# Redesigning a minibinder against a Pedobacter single-stranded DNA-binding protein

The starting design is a 71-residue minibinder that sits against the β-strands of a single-stranded DNA-binding protein from Pedobacter. Every structure and binding outcome here is computed rather than measured.

Target sequence: MKNVINKVTLTGNAGTEVQIKNFTEKQKLARVSLAVNEYYKNIKGEPVKRTHWFQLVFWNEHADRALDTIKKGTRLTIEGRLQSLNYETKKGLKRQVTEIVVQTMQAINN

Starting binder: MSMKEIKELAEEIFGPLGIEFSATRLSDDYVSVVIRSKSGVTVRATAEATDREILLQQLFQMLDFAEMLEN

Folding the sequences together gives this model.
Amino acid sequence: MKNVINKVTLTGNAGTEVQIKNFTEKQKLARVSLAVNEYYKNIKGEPVKRTHWFQLVFWNEHADRALDTIKKGTRLTIEGRLQSLNYETKKGLKRQVTEIVVQTMQAINN
Amino acid sequence: MSMKEIKELAEEIFGPLGIEFSATRLSDDYVSVVIRSKSGVTVRATAEATDREILLQQLFQMLDFAEMLEN
């Protein structure tokens, strides 16, 4: 796979319980939202927290590990790739959704 | 993957569900896949066609989005 770099590493907290979808006995998907907090000062010098939300996707054996490991609030570090889909509603409205397909995950109890 | 292999995989997944699809090669590594659900929702993805497992996962993700949008 030449000249293709698609890698993201994030640390944050699970914002939901794990949501499972079974397509077949061999193909299952887990979804978890990830809250990534940034702390900075605004132009007035006041401390501010900004939370960035990402959707995590775990396939198959990764989904099983997510179910075993992740609860709402779990601190975790993930490595994965970005995946985008475009869709069109019945009324013709076009949207794009981006999710992170997780390849590795570690829960952190700090 | 060849276009034949890509279309065979997509037919294996979408055919039993009665979902119409099309696939168009964009490059050596990428294919455009479009599905239309029974309710008329269209999902389009630029899918990596370099790894069968990756492509499989992307096709199922397209189904999941179509299902979510029908509700």

The binder's third strand pairs with a target strand, with backbone hydrogen bonds from Thr42 and Arg44 to target Glu88 and Asn86. Its second helix supplies the side-chain contacts. Phe60 lies against target Phe23 and Trp59, Gln61 hydrogen-bonds to target Gln83 and Glu99, and Phe65 covers target Leu85 and Val97. Asp64 forms salt bridges with target Lys21 and Arg31, and Glu67 shares that lysine.

Each mutant is built on the best design so far, called the parent. Residues belong to the binder unless marked as the target's.

## 1. Leu56Ser

Leu56Ser is predicted to be neutral, so the parent stays. The helix leucine rests against target Gln27, which the shorter serine hardly reaches. That packing seems to contribute little.

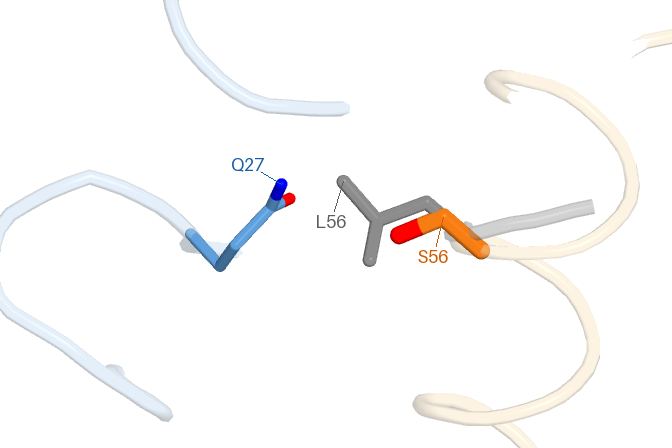
Leu56Ser beside target Gln27, with the old side chain gray, the new one orange and the target residue blue. Throughout, dashed lines are the polar contacts of just the one model drawn; a bond that most other predictions lack is treated as absent in the text.

## 2. Ala45Leu, Glu53Leu, Phe60Leu, Phe65Asn

Together, these changes leave computed binding about level and are not kept. On the strand, Leu45 gains packing against target Leu85. On the helix, Leu53 only grazes the target, and Leu60 retains most of the phenylalanine's partners. Asn65 loses target Val97 but hydrogen-bonds to target Glu99. Gains and losses may be cancelling.

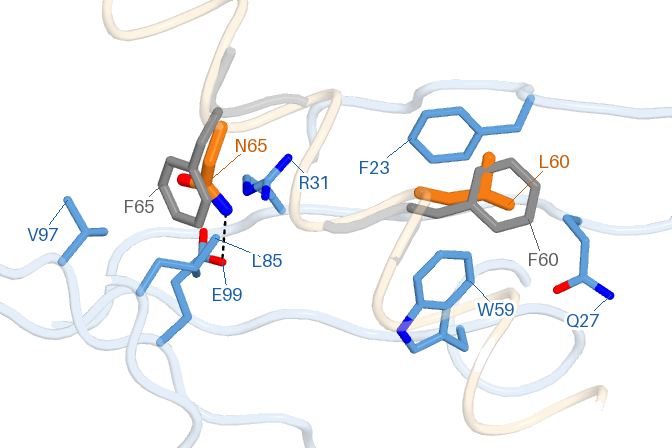
Phe60Leu and Phe65Asn among target Phe23, Trp59, Leu85, Val97 and Glu99.

## 3. Ile54Ser

Predicted binding is essentially unchanged by Ile54Ser, and the parent stands. This helix residue only brushes target Arg81, so there is probably little to lose when serine drops the contact. Nearby, Gln58 gains a hydrogen bond to target Gln83.

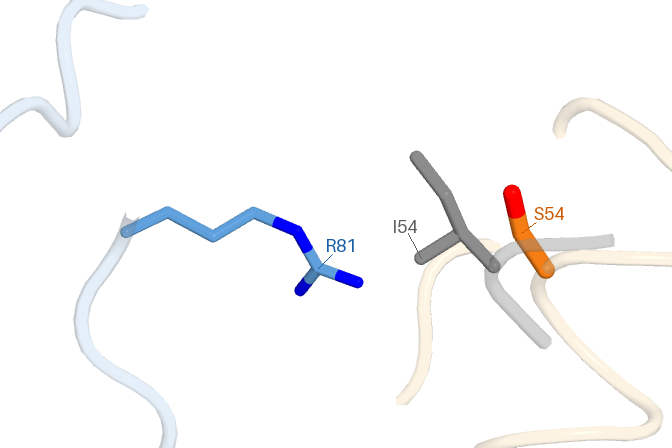
Ile54Ser near target Arg81.

## 4. Leu56Met

Leu56Met makes no appreciable difference to predicted binding and is set aside. Methionine leans on target Gln27 just as leucine does. Taken with the serine result, this suggests a tolerant position.

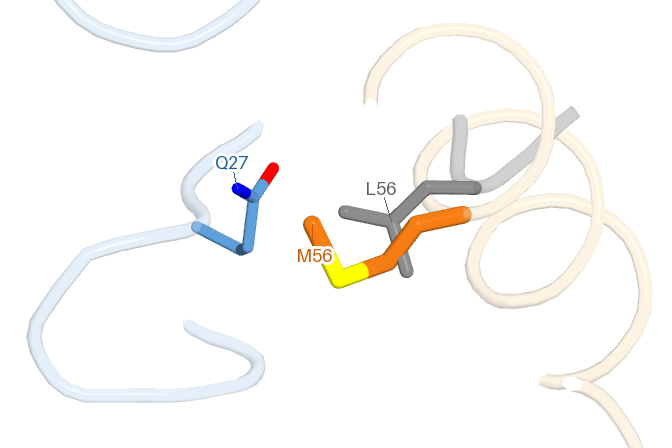
Leu56Met next to target Gln27.

## 5. Val41Ala, Ala45Met, Phe60Tyr, Phe65Met

This mutant is predicted to bind much more tightly and becomes the parent. Two strand positions that hardly met the target now engage it: Ala41 fits against target Thr89, and Met45 reaches target Gln83 and Leu85. On the helix, Tyr60 loses target Trp59, while Met65 keeps target Leu85 and trades target Val97 and Glu99 for target Tyr87.

Val43 also settles onto target Leu85 as Gln61 leaves it, and Gln58 hydrogen-bonds to target Gln83. A better nonpolar fit around that leucine is a plausible explanation, but no single change can be credited.

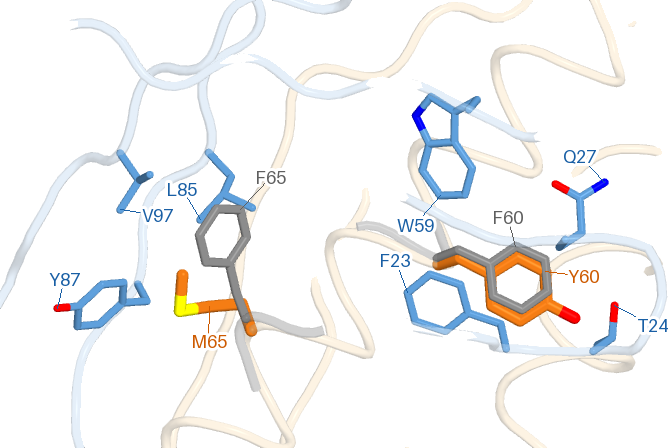
Phe60Tyr and Phe65Met with target Phe23, Trp59, Leu85 and Tyr87.

## 6. Asp29Glu

Computed binding holds steady with Asp29Glu, which is not carried forward. The loop aspartate skims target Asn3, whereas the longer glutamate hydrogen-bonds to the backbone of target Lys2. A bond between loops may gain little over bonding to water.

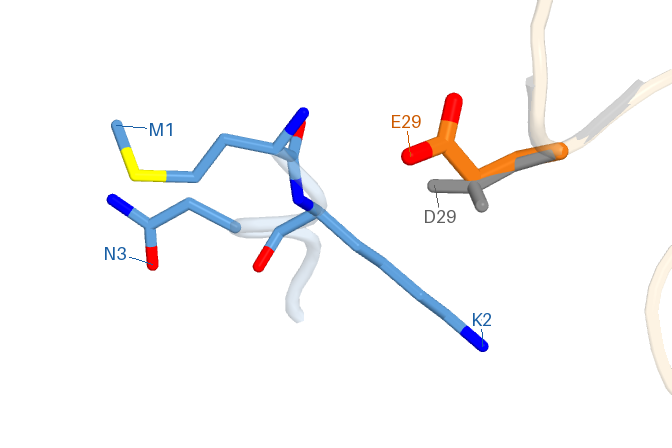
Asp29Glu alongside target Met1, Lys2 and Asn3.

## 7. Asp29Asn, Ala41Met, Tyr60Ile, Gln61Phe

The combination is predicted to weaken binding greatly and is dropped. Phe61 still touches target Gln83 and Glu99, but its ring cannot make glutamine's hydrogen bonds to them. Covering polar groups without satisfying them is a likely cost, though it is not isolated here. Meanwhile, Asn29 has no stable contact, Met41 shifts from target Thr89 to target Tyr87, and Ile60 picks up target Trp59.

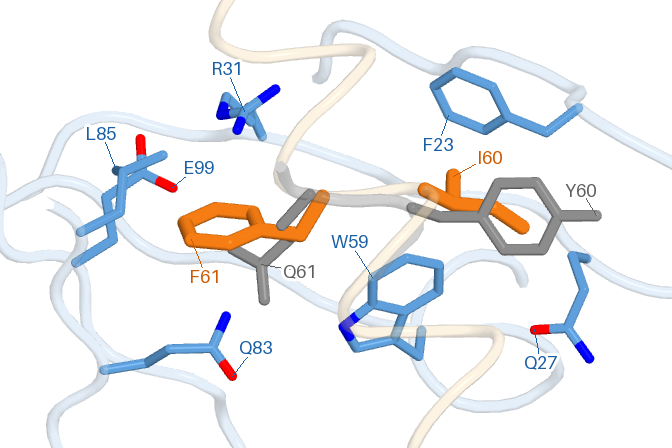
Gln61Phe and Tyr60Ile among target Phe23, Trp59, Gln83 and Glu99.

## 8. Gly40Trp, Glu53Leu, Gln57Trp, Met65Asp

Computed binding goes down sharply with this set, so the parent remains. Asp65 gains a salt bridge to target Arg31, but it abandons target Leu85 and brings a negative charge close to target Glu99. Leu53 also gives up glutamate's hydrogen bonds to target Gln27 and Asn60. Either change could contribute. Trp40 finds no lasting partner, while Trp57 stays against target Trp59 and hydrogen-bonds to target Gln27.

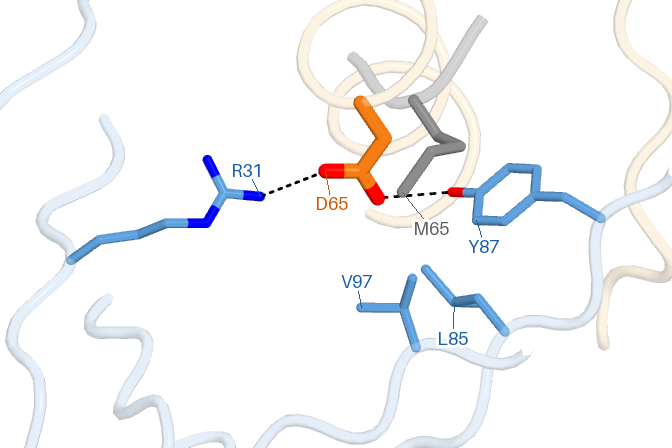
Met65Asp with target Arg31, Leu85, Tyr87 and Val97.

## 9. Ala41Val, Arg44Ser, Gln57Lys, Asn71Gln

These changes are predicted to be neutral overall, and none is adopted. Ser44 preserves the hydrogen bond to target Asn86, which makes sense for a bond between backbones. Lys57 lies along target Trp59 as glutamine does, Val41 contacts target Lys90 in place of target Thr89, and position 71 stays off the interface.

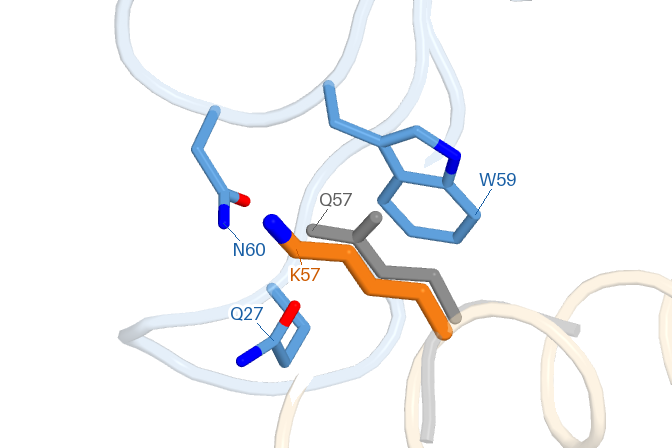
Gln57Lys near target Gln27, Trp59 and Asn60.

## 10. Glu48Tyr, Gln61Asn, Asp64Val, Leu69Val

This mutant is predicted to bind far more weakly and is discarded. Tyr48 loses the strand's salt bridge to target Arg81, and Val64 loses those to target Lys21 and Arg31. The shorter Asn61 still bonds to target Glu99 but no longer to target Gln83, while Val69 retains target Tyr87. New packing, such as Val64 against target Leu29, apparently cannot repay the polar losses.

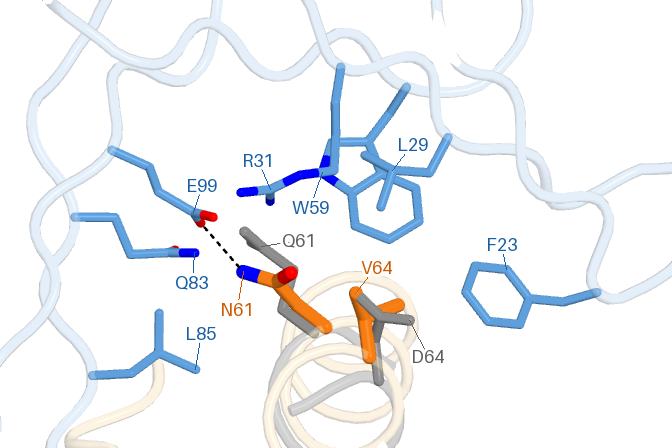
Gln61Asn and Asp64Val with target Phe23, Leu29, Arg31, Gln83 and Glu99.

## 11. Tyr30Phe, Glu48Gln, Asp64Ser, Glu67Lys

Taken together, the changes are predicted to impair binding, and the parent is kept. The salt bridges to target Arg81, Arg31 and Lys21 disappear with the three acids. Ser64 does hydrogen-bond to target Arg31, and Phe30 on the second strand gains contact with target Val4. The result again suggests that these basic target residues favor acidic partners.

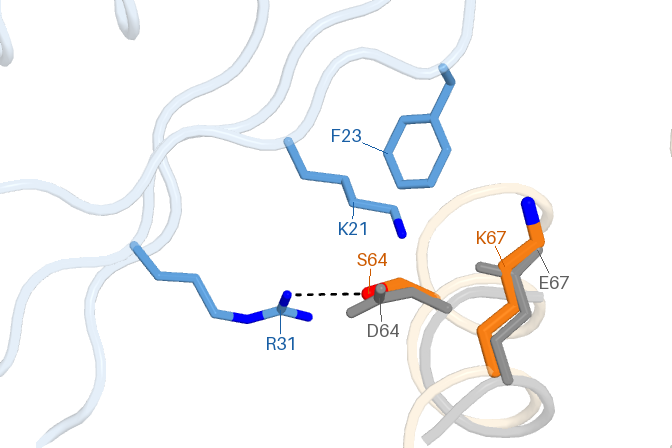
Asp64Ser and Glu67Lys beside target Lys21, Phe23 and Arg31.

## 12. Gly40Ser, Leu56Ile, Asp64Arg, Leu69Gly

This set is predicted to be strongly deleterious and goes no further. Arg64 pairs with target Glu99, but puts a positive charge beside target Arg31, where aspartate made a salt bridge. Gly69 has no side chain to cover target Tyr87, and Ala41 and Val43 lose their packing too. Repulsion and lost packing are the likelier causes, since contacts at positions 40 and 56 hardly change.

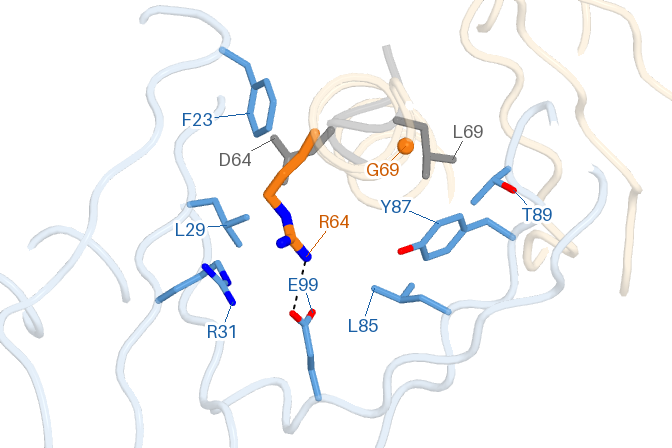
Asp64Arg and Leu69Gly among target Arg31, Tyr87, Thr89 and Glu99.

## 13. Glu53Met, Tyr60Phe, Glu67Gln, Leu69Val

Computed binding goes down here, leaving the parent in place. Met53 loses the hydrogen bonds to target Gln27 and Asn60, and Gln67 reduces the salt bridge with target Lys21 to a hydrogen bond. Phe60 regains target Trp59 and Val69 keeps target Tyr87, so the polar losses may be responsible.

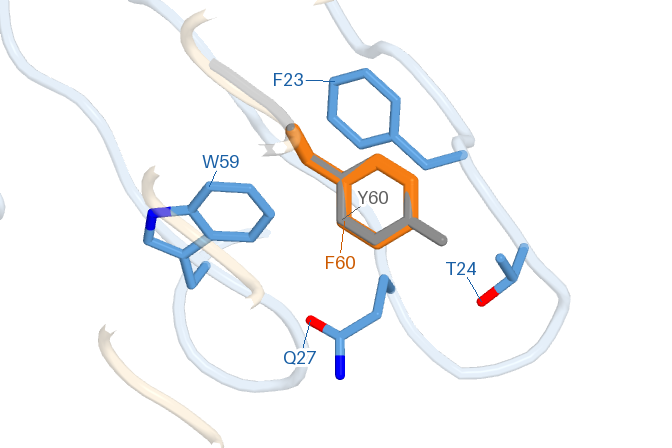
Tyr60Phe with target Phe23, Thr24, Gln27 and Trp59.

## 14. Met45Phe

Met45Phe alone is predicted to impair binding severely, so methionine stays. The ring keeps target Gln83 and Leu85 and adds target Ser84, while Glu53 loses its bond to target Asn60. That bond also vanishes in neutral mutant 9, so the contacts do not explain the drop. Perhaps a rigid ring fits poorly where a flexible chain can adapt.

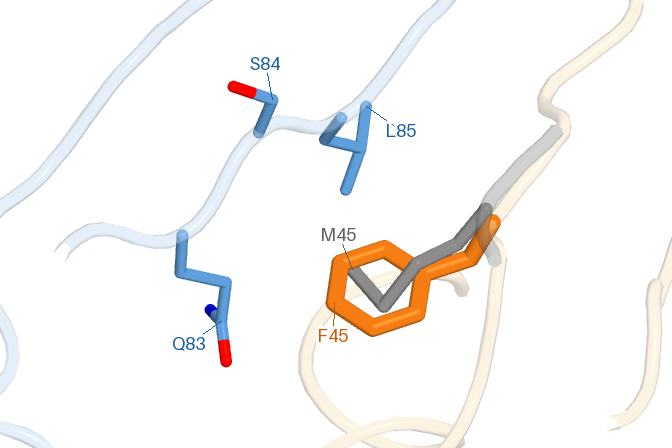
Met45Phe against target Gln83, Ser84 and Leu85.

## 15. Tyr60Leu

Tyr60Leu is predicted to strengthen binding and joins the parent. Leucine keeps target Phe23 and Gln27 and exchanges target Thr24 for target Trp59, while Gln57 gains a hydrogen bond to target Gln27. A compact nonpolar side chain may suit this aromatic patch better than tyrosine. Phenylalanine and isoleucine also reach the tryptophan in mutants 13 and 7, but accompanying changes obscure their effects.

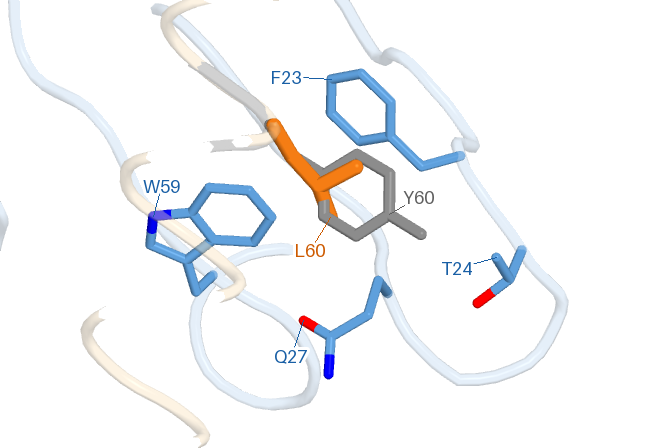
Tyr60Leu among target Phe23, Thr24, Gln27 and Trp59.

## 16. Ala41Val

With Ala41Val, the design is predicted to bind more weakly, and alanine is retained. Valine loses the fit against target Thr89 and only skims target Glu88 and Lys90, although Ser39 now meets that lysine. The branched side chain may be awkward here. The same change is part of neutral mutant 9, so its cost may be masked there or depend on context.

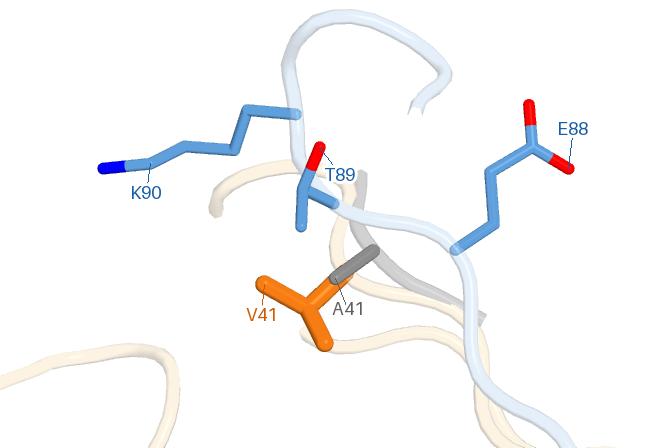
Ala41Val beside target Glu88, Thr89 and Lys90.

## The final design and what this target wants

The best design is mutant 15, which is predicted to bind much more tightly than the starting design. It differs from the start by Val41Ala, Ala45Met, Phe60Leu and Phe65Met.

Final binder: MSMKEIKELAEEIFGPLGIEFSATRLSDDYVSVVIRSKSGATVRMTAEATDREILLQQLLQMLDMAEMLEN

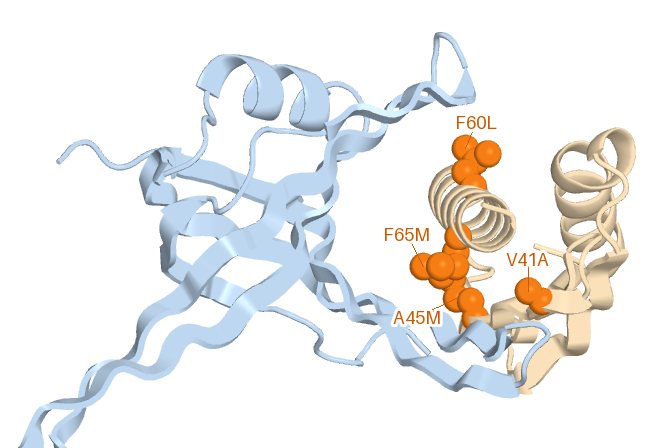
The final complex, with the target pale blue, the binder pale orange and side chains that differ from the start as orange spheres.

The predictions favor a binder strand paired through the backbones of positions 42 and 44, with Val43, Met45 and Met65 gathered around target Leu85 and Leu69 against target Tyr87. Single changes give the clearest preferences: small alanine over valine at 41, flexible methionine over phenylalanine at 45, and leucine over tyrosine at 60, facing target Phe23 and Trp59.

On the less direct evidence of grouped changes, they also favor acids at 48, 64 and 67 opposite target Arg81, Arg31 and Lys21, glutamine at 61 bonding to target Gln83 and Glu99, and a hydrogen-bonding glutamate at 53. They argue against a positive charge at 64, a negative one at 65, and nonpolar replacements for those polar contacts. Positions 29, 54 and 56 tolerate the single changes tried, with no predicted gain.